Interviewer: The target is a DUF3081 family protein from Shewanella: MNHAINMTQALRVYALVIDKGTKAQDSQQANTQQLNTESDDNSYCYEEMLAWSDYDGYTAYLKYNQVTLTLLFHGKYLLDYPSDAKLAAFIQKLNKLANEVK

The starting binder is a nanobody: QVQLQESGGGLVQAGGSLRLSCAASGRTFSLYAMGWFRQAPGKEREFVTAITPRGGNTNYADSVKGRFTISRDNAKNTAYLQMNSLKPEDTAVYYCAGGVLPDLERAEYVPYWGQGTQVTVSS

Co-folded model of the target and the binder:
């Protein structure tokens, strides 16, 4: 029934990944533009969750196991996922990380 | 773990100026939007201003537009609020805020807050 992302939770998880994570190593140091766009030098990884933003922080991204959550102004978001099972796992991971946020 | 500490508050006469600073701990300051909120006695905390992570854009509440200026120095992990032409209505505790998106108008979306600094504007 409910597929809604809790926006406050997601933003706090983003902050957790940035604060406790390490810079993601570019697995494609060569010329794969799609990978460079999604996991450039500004990306961080914590507990397999990736986080990055656009140039000046207007859009924030979280990615876990082929699921990408795009965080937008006014509490809006977009989801890109290959299956309902992967989306469910993403939401479970998001909730797990949210429990670490003070 | 980011910690924010405000400084520069105090007592100032109406028409005067004051500059607040917000020092941030942690290695990722430049990845956060920064902002200021304020809370007067008996009122809810209200948005004052925000600045994007790289400083390319700013946003101001209508009540302070033209009088207040937000800036940041990412090399010093510090954000600033320059307050000019102060009015008694500006009296409040001012809080530094750090957030993921520069749309900080909703306090519930703010993961990091400073302890607050008192600004008192006498008539």

Where do they meet?

Designer: These structures and binding effects are all computed, with nothing measured. Numbering runs sequentially along each chain. Of the binder's three loops, CDR1 meets a target helix around Ile18 and Asp19, while CDR2 holds the target loop from Tyr55 to Tyr58. CDR3 covers a largely hydrophobic surface including target Leu11, Ala15, Leu71 and Phe73.

Interviewer: What happens with Thr28Ser and Leu31Phe in the binder?

Designer: Predicted binding is weaker. In CDR1, Thr28 rests against target Ile18 and hydrogen-bonds to Asp19, whereas serine only grazes them. Phe31 keeps leucine's contacts with target Ile18 and Tyr44 and adds Asp41 and Asn42. This variant cannot separate the two effects.

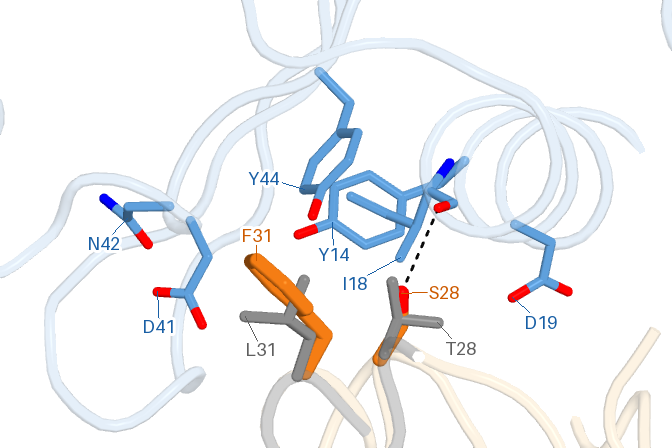
Thr28Ser and Leu31Phe near target Ile18, Asp19 and Tyr44, with old side chains gray, new ones orange and target residues blue. Here and below, any dashes link polar atoms that lie close in one sampled model; the text follows the consensus of the predictions, so the two can differ.

Interviewer: What about Arg54Tyr?

Designer: It is expected to reduce affinity sharply. Arg54 in CDR2 lies against target Tyr55 and Asp56, hydrogen-bonding to both. Its positive charge probably suits that acidic neighborhood. The tyrosine variant cannot be placed reliably, so its contacts are unknown.

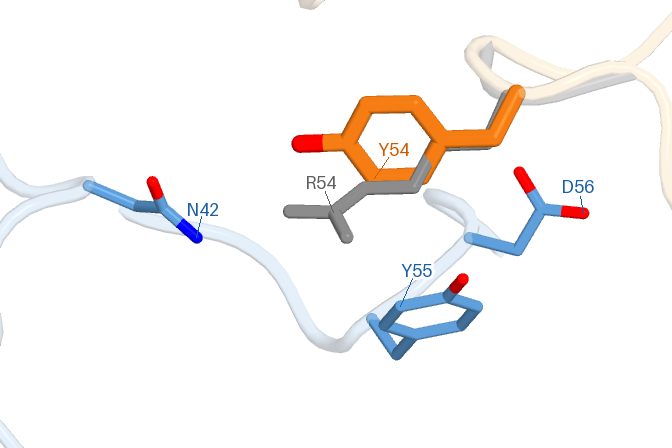
Arg54Tyr overlaid on the earlier pose, near target Tyr55 and Asp56.

Interviewer: And Leu31Phe alone?

Designer: Predicted binding is weaker. Both side chains touch target Ile18 and Tyr44, so the contacts don't explain it. This substitution is unfavorable even without Thr28Ser.

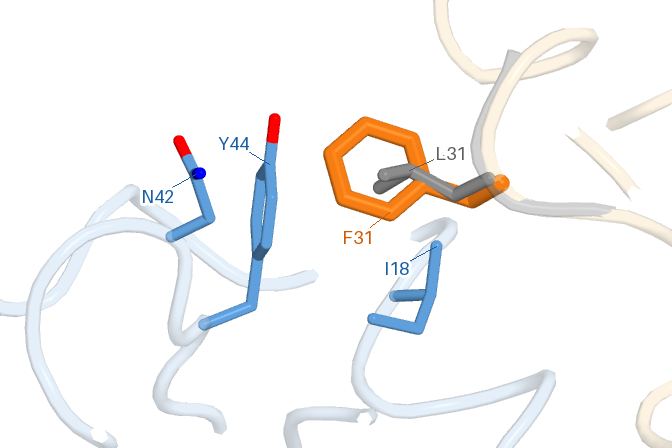
Leu31Phe beside target Ile18, Asn42 and Tyr44.

Interviewer: How does Asp103Pro fare?

Designer: It is expected to reduce affinity. Asp103 in CDR3 contacts target Phe73 and hydrogen-bonds to the His74 backbone. Proline loses that bond and only brushes Phe73, while binder Arg54 loses its backbone bond to target Asp56. A rigid ring with no polar side-chain group seems ill suited here.

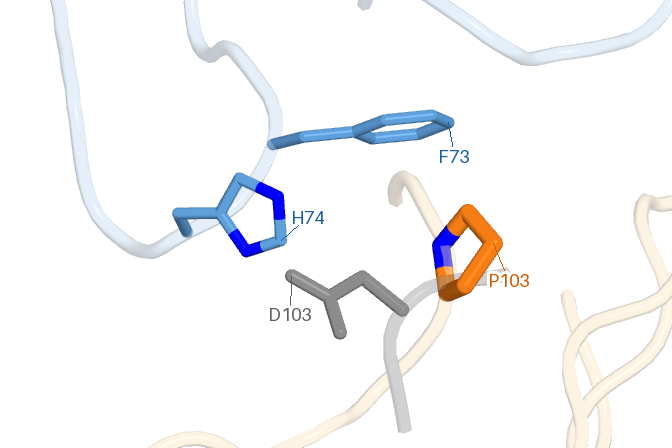
Asp103Pro beside target Phe73 and His74.

Interviewer: What does Gly99Ala do?

Designer: Predicted binding is stronger, and this becomes the working design. Neither residue makes a lasting target contact. Alanine allows fewer backbone conformations than glycine, so it may steady CDR3.

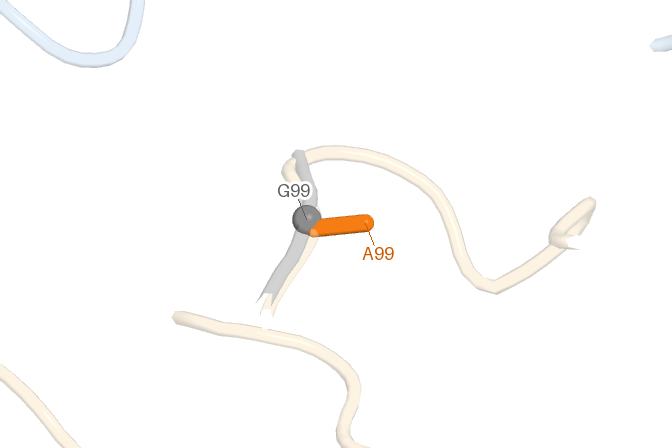
Gly99Ala, with no target residue close enough to draw.

Interviewer: And Thr28Trp on that background?

Designer: Predicted binding is much weaker. Tryptophan touches target Ile18 and Tyr44 but gives up the Asp19 hydrogen bond, as serine did. Binder Tyr32 also loses its packing against target Ala15. Threonine may fit because it combines a hydroxyl with compact packing.

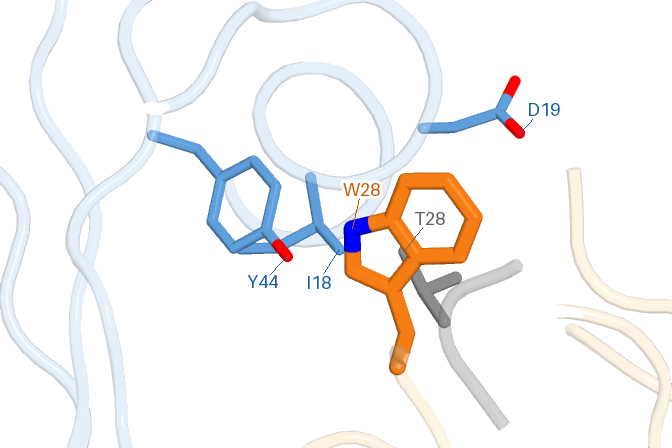
Thr28Trp near target Ile18, Asp19 and Tyr44.

Interviewer: What about Tyr109Trp?

Designer: This substitution is expected to enhance affinity and joins the working design. Tyrosine at this CDR3 position covers target Met7, Thr8, Leu11 and Gly75. Tryptophan keeps those and reaches His74, suggesting that its broader ring better fills the space between helix and loop.

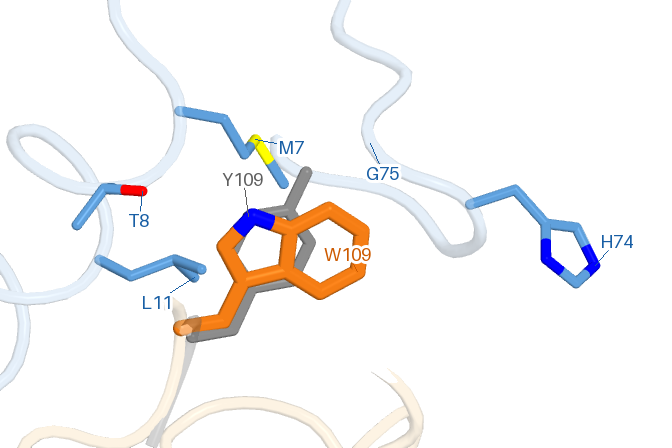
Tyr109Trp among target Met7, Leu11 and His74.

Interviewer: How do Thr52Pro and Leu101Ile behave together?

Designer: Predicted binding is far weaker. In CDR2, proline retains target Tyr58 but loses threonine's hydrogen bond and packing with Asp56. In CDR3, Leu101 nestles among target Leu11, Thr59, Leu71, Leu72 and Phe73, whereas isoleucine, branched nearer the backbone, only skims Gly57, Tyr58 and Leu72. Either loss could be responsible.

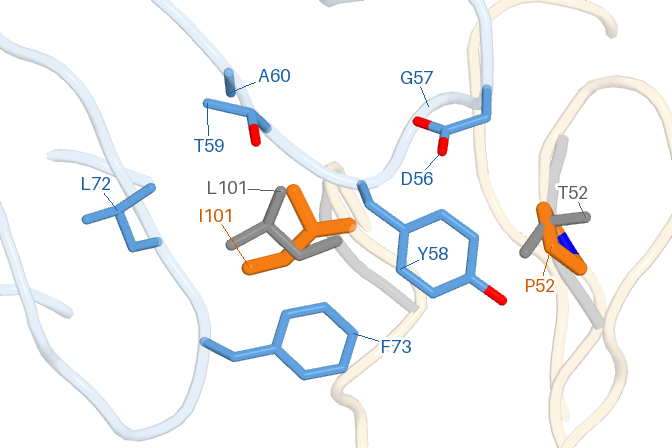
Thr52Pro and Leu101Ile near target Asp56, Tyr58 and Leu72.

Interviewer: And Trp109Thr?

Designer: It is expected to reduce affinity greatly. Tryptophan's broad footprint shrinks to a glancing contact with target Thr8. Threonine is probably too small to span a surface that both aromatic residues cover.

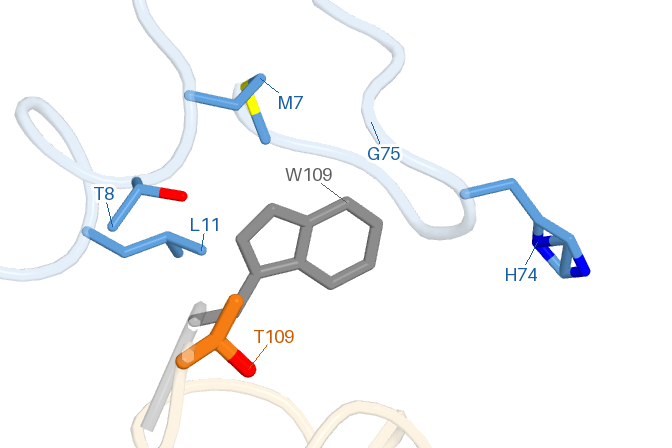
Trp109Thr near target Thr8, Leu11 and His74.

Interviewer: What happens with Leu101Glu?

Designer: Predicted binding is much weaker, and no dependable arrangement of the complex emerges. Leucine sits among hydrophobic target residues such as Leu11 and Leu71, where burying a negative charge would probably be costly.

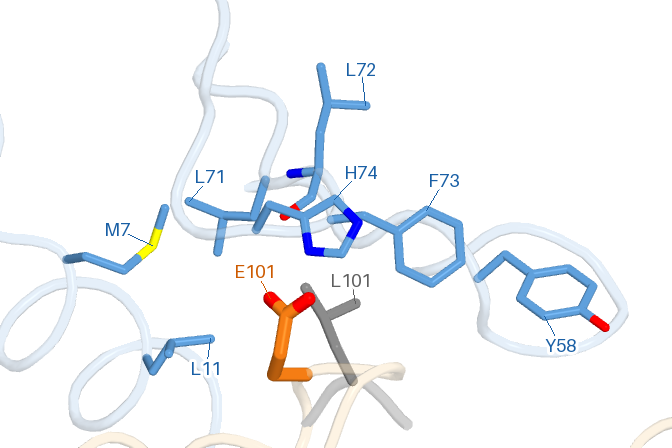
Leu101Glu near target Leu11, Leu71 and Phe73.

Interviewer: And Pro111Val?

Designer: Predicted binding is stronger, so the working design takes it. At this CDR3 position, valine keeps proline's contact with target Ala15 and adds Arg12. Meanwhile, binder Trp109 loses target Met7 and binder Tyr112 loses target Ala15. The benefit may come from releasing proline's backbone constraint.

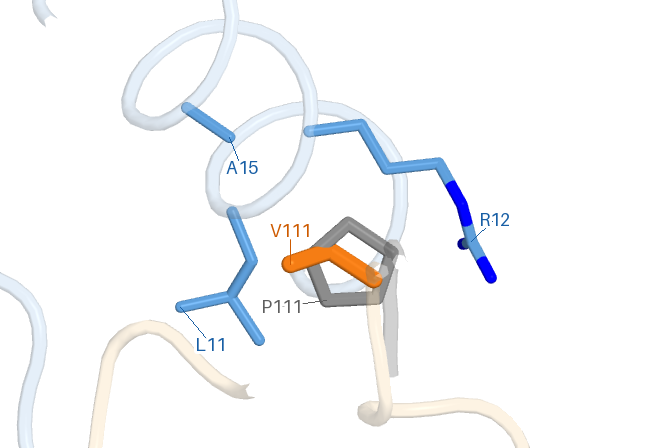
Pro111Val beside target Leu11, Arg12 and Ala15.

Interviewer: What about Arg27Tyr with Val110Leu?

Designer: The pair is expected to reduce affinity. Arg27 in CDR1 hydrogen-bonds to the target backbone at Asp19 and Gly21. Tyrosine hardly reaches Asp19, and binder Thr28 loses its own bond there. In CDR3, Leu110 preserves the backbone bond to target Arg12. Neither substitution can be blamed alone.

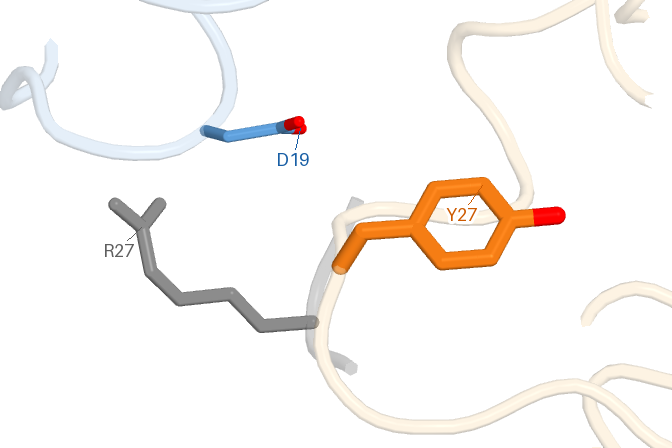
Arg27Tyr near target Asp19, with the old binder overlaid on the new pose.

Interviewer: And Gly56Arg with Glu105Val?

Designer: Predicted binding is about the same, and neither is kept. Arg56 in CDR2 loses glycine's faint contact with target Asp56. Val105 in CDR3 loses glutamate's hydrogen bond and packing with target His74. Those contacts may be dispensable, or the effects may offset each other.

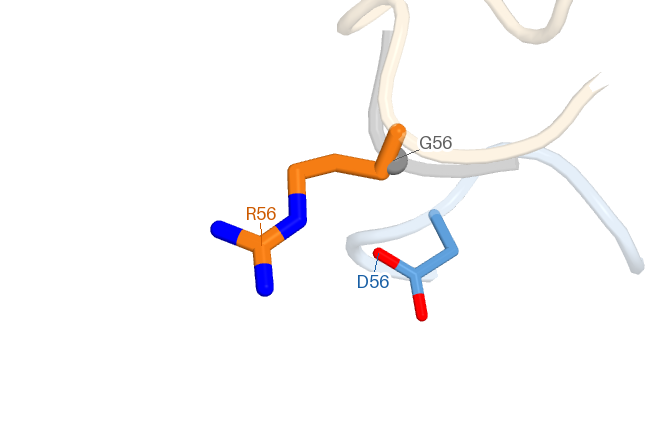
Gly56Arg near target Asp56.

Interviewer: How does Thr52His compare?

Designer: Predicted binding is weaker. Histidine still touches target Tyr58, but bonds to the backbone of Asp56 and no longer packs against that residue. Binder Pro53 and Asn57 also lose packing, suggesting that the larger ring disturbs CDR2's fit.

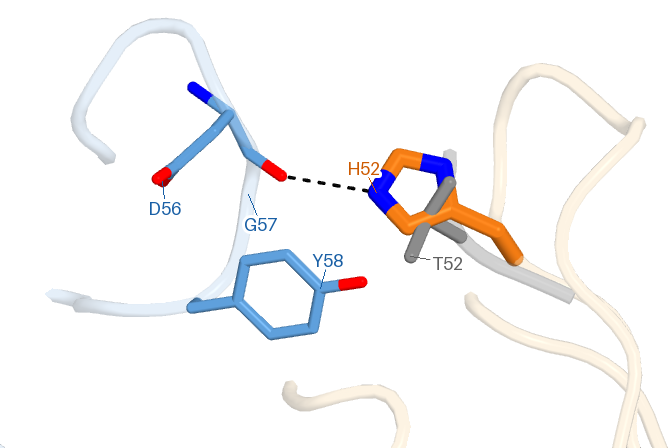
Thr52His beside target Asp56, Gly57 and Tyr58.

Interviewer: What about Leu101Tyr and Asp103Ser?

Designer: Together they are expected to reduce affinity. Tyr101 lies against target Gly57, Tyr58 and Phe73, leaving leucine's contacts with Leu11, Thr59, Leu71 and Leu72. Ser103 touches target Leu11 but loses Phe73 and the His74 bond. Both the ring's bulk and the missing bond could matter.

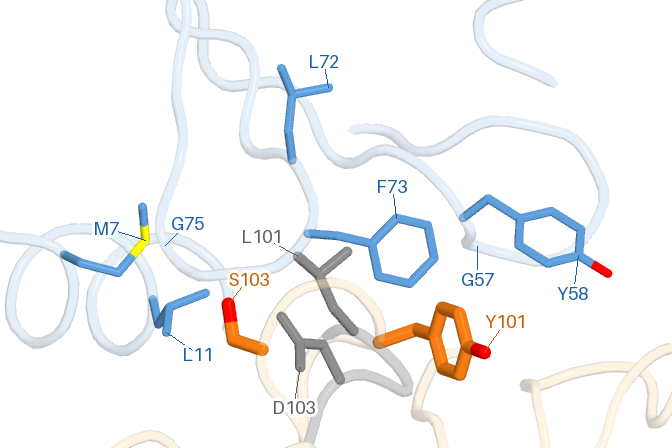
Leu101Tyr and Asp103Ser near target Leu11, Tyr58 and Phe73.

Interviewer: And Leu104Phe with Val110Ile?

Designer: These are expected to enhance affinity, and both enter the working design. In CDR3, position 104 has no persistent target contact before or after, and Ile110 keeps the backbone bond to target Arg12. Elsewhere, binder Pro53 and Gly56 gain contacts with target Asp56, and binder Leu101 reaches target Ala60. The pair may act indirectly, by adjusting how the loops sit.

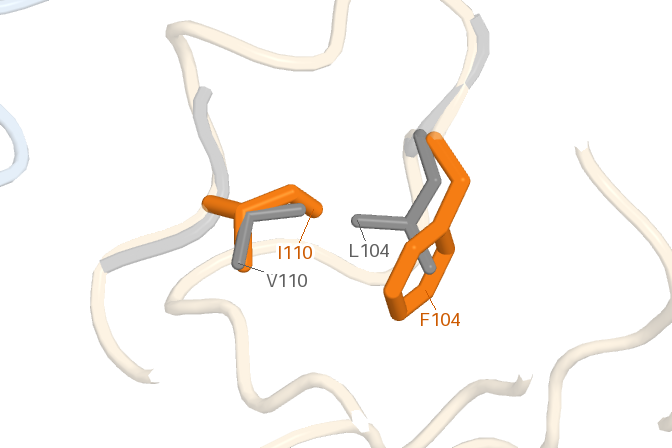
Leu104Phe and Val110Ile, with no target residue close enough to draw.

Interviewer: What do Arg54Ala and Gly55Tyr do?

Designer: Predicted binding is far weaker. Alanine touches target Asp56 but loses arginine's hydrogen bonds. The binder's new tyrosine meets target Tyr55 and Asp56, yet binder Thr52 and Pro53 lose hold of Asp56. This fits an important role for Arg54, though replacing glycine could also distort the turn.

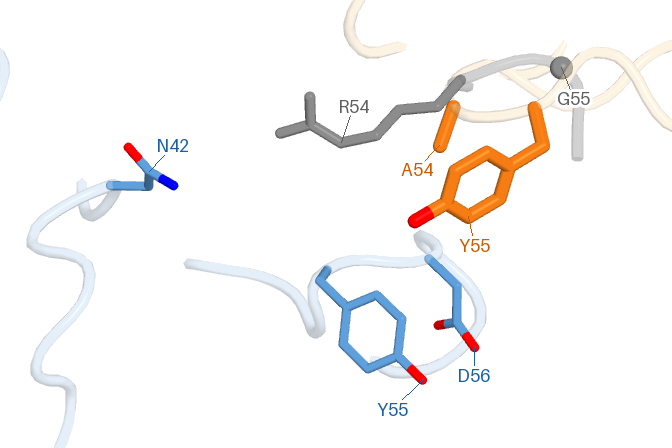
Arg54Ala and Gly55Tyr near target Tyr55 and Asp56.

Interviewer: And Val111Gln?

Designer: Expected affinity is essentially unchanged, so valine stays. Glutamine keeps target Ala15 and trades Arg12 for Leu11. That tolerance suggests that removing proline matters more than valine's particular contacts.

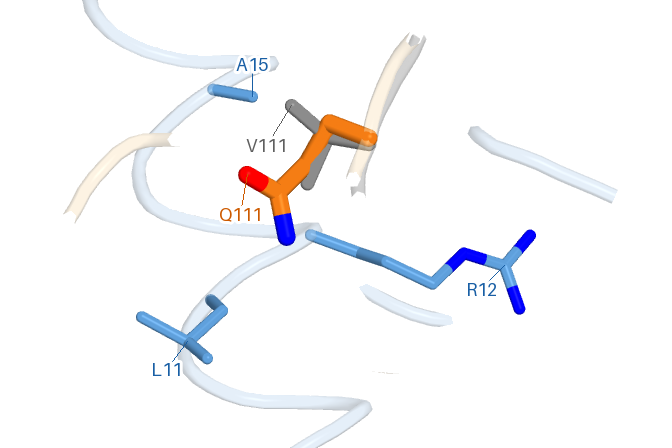
Val111Gln beside target Leu11, Arg12 and Ala15.

Interviewer: What about Arg27Asn?

Designer: Predicted binding holds roughly level, and arginine stays. Its hydrogen bonds to the target backbone at Ile18, Asp19 and Gly21 disappear, with no stable replacement. They apparently contribute little, so their loss alone is unlikely to explain the variant containing Arg27Tyr.

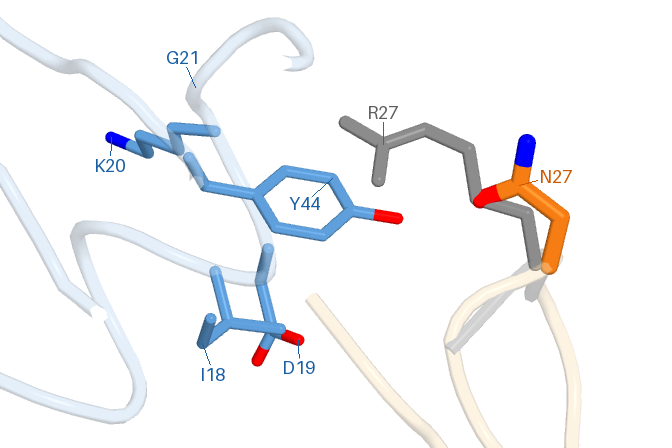
Arg27Asn near target Ile18, Asp19 and Gly21.

Interviewer: Which design comes out best overall?

Designer: The one carrying Gly99Ala, Leu104Phe, Tyr109Trp, Val110Ile and Pro111Val, all in CDR3. Its predicted binding is much stronger than the starting binder's, and its interface is modelled with confidence.

Its sequence is: QVQLQESGGGLVQAGGSLRLSCAASGRTFSLYAMGWFRQAPGKEREFVTAITPRGGNTNYADSVKGRFTISRDNAKNTAYLQMNSLKPEDTAVYYCAGAVLPDFERAEWIVYWGQGTQVTVSS

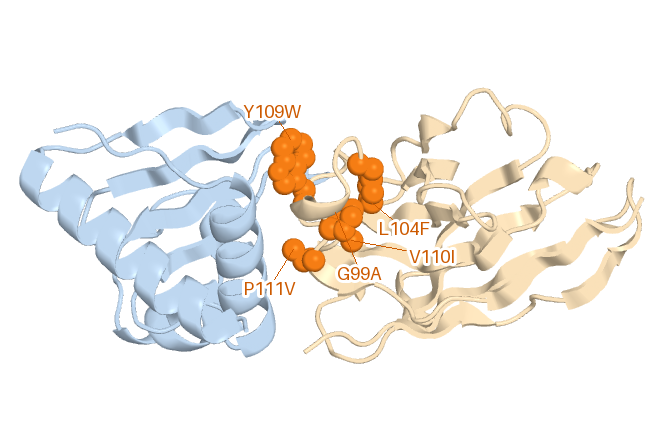
The final complex, with the target pale blue, the binder pale orange and substituted side chains as orange spheres.

Interviewer: What does this target want from a binder?

Designer: The predictions favor hydrophobic anchors around target Leu11: leucine at binder position 101 and a large aromatic, preferably tryptophan, at 109. They favor keeping the binder's hydrogen-bonding residues, with Thr52 and Arg54 at target Asp56, Thr28 at target Asp19, and Asp103 at target His74. Within CDR3, they prefer alanine at 99, valine or glutamine at 111, and Phe104 paired with Ile110, possibly for loop shape.

They disfavor bulkier rings at binder positions 28, 31 and 52, tyrosine at 54, a negative charge at 101, proline at 103 and a small side chain at 109.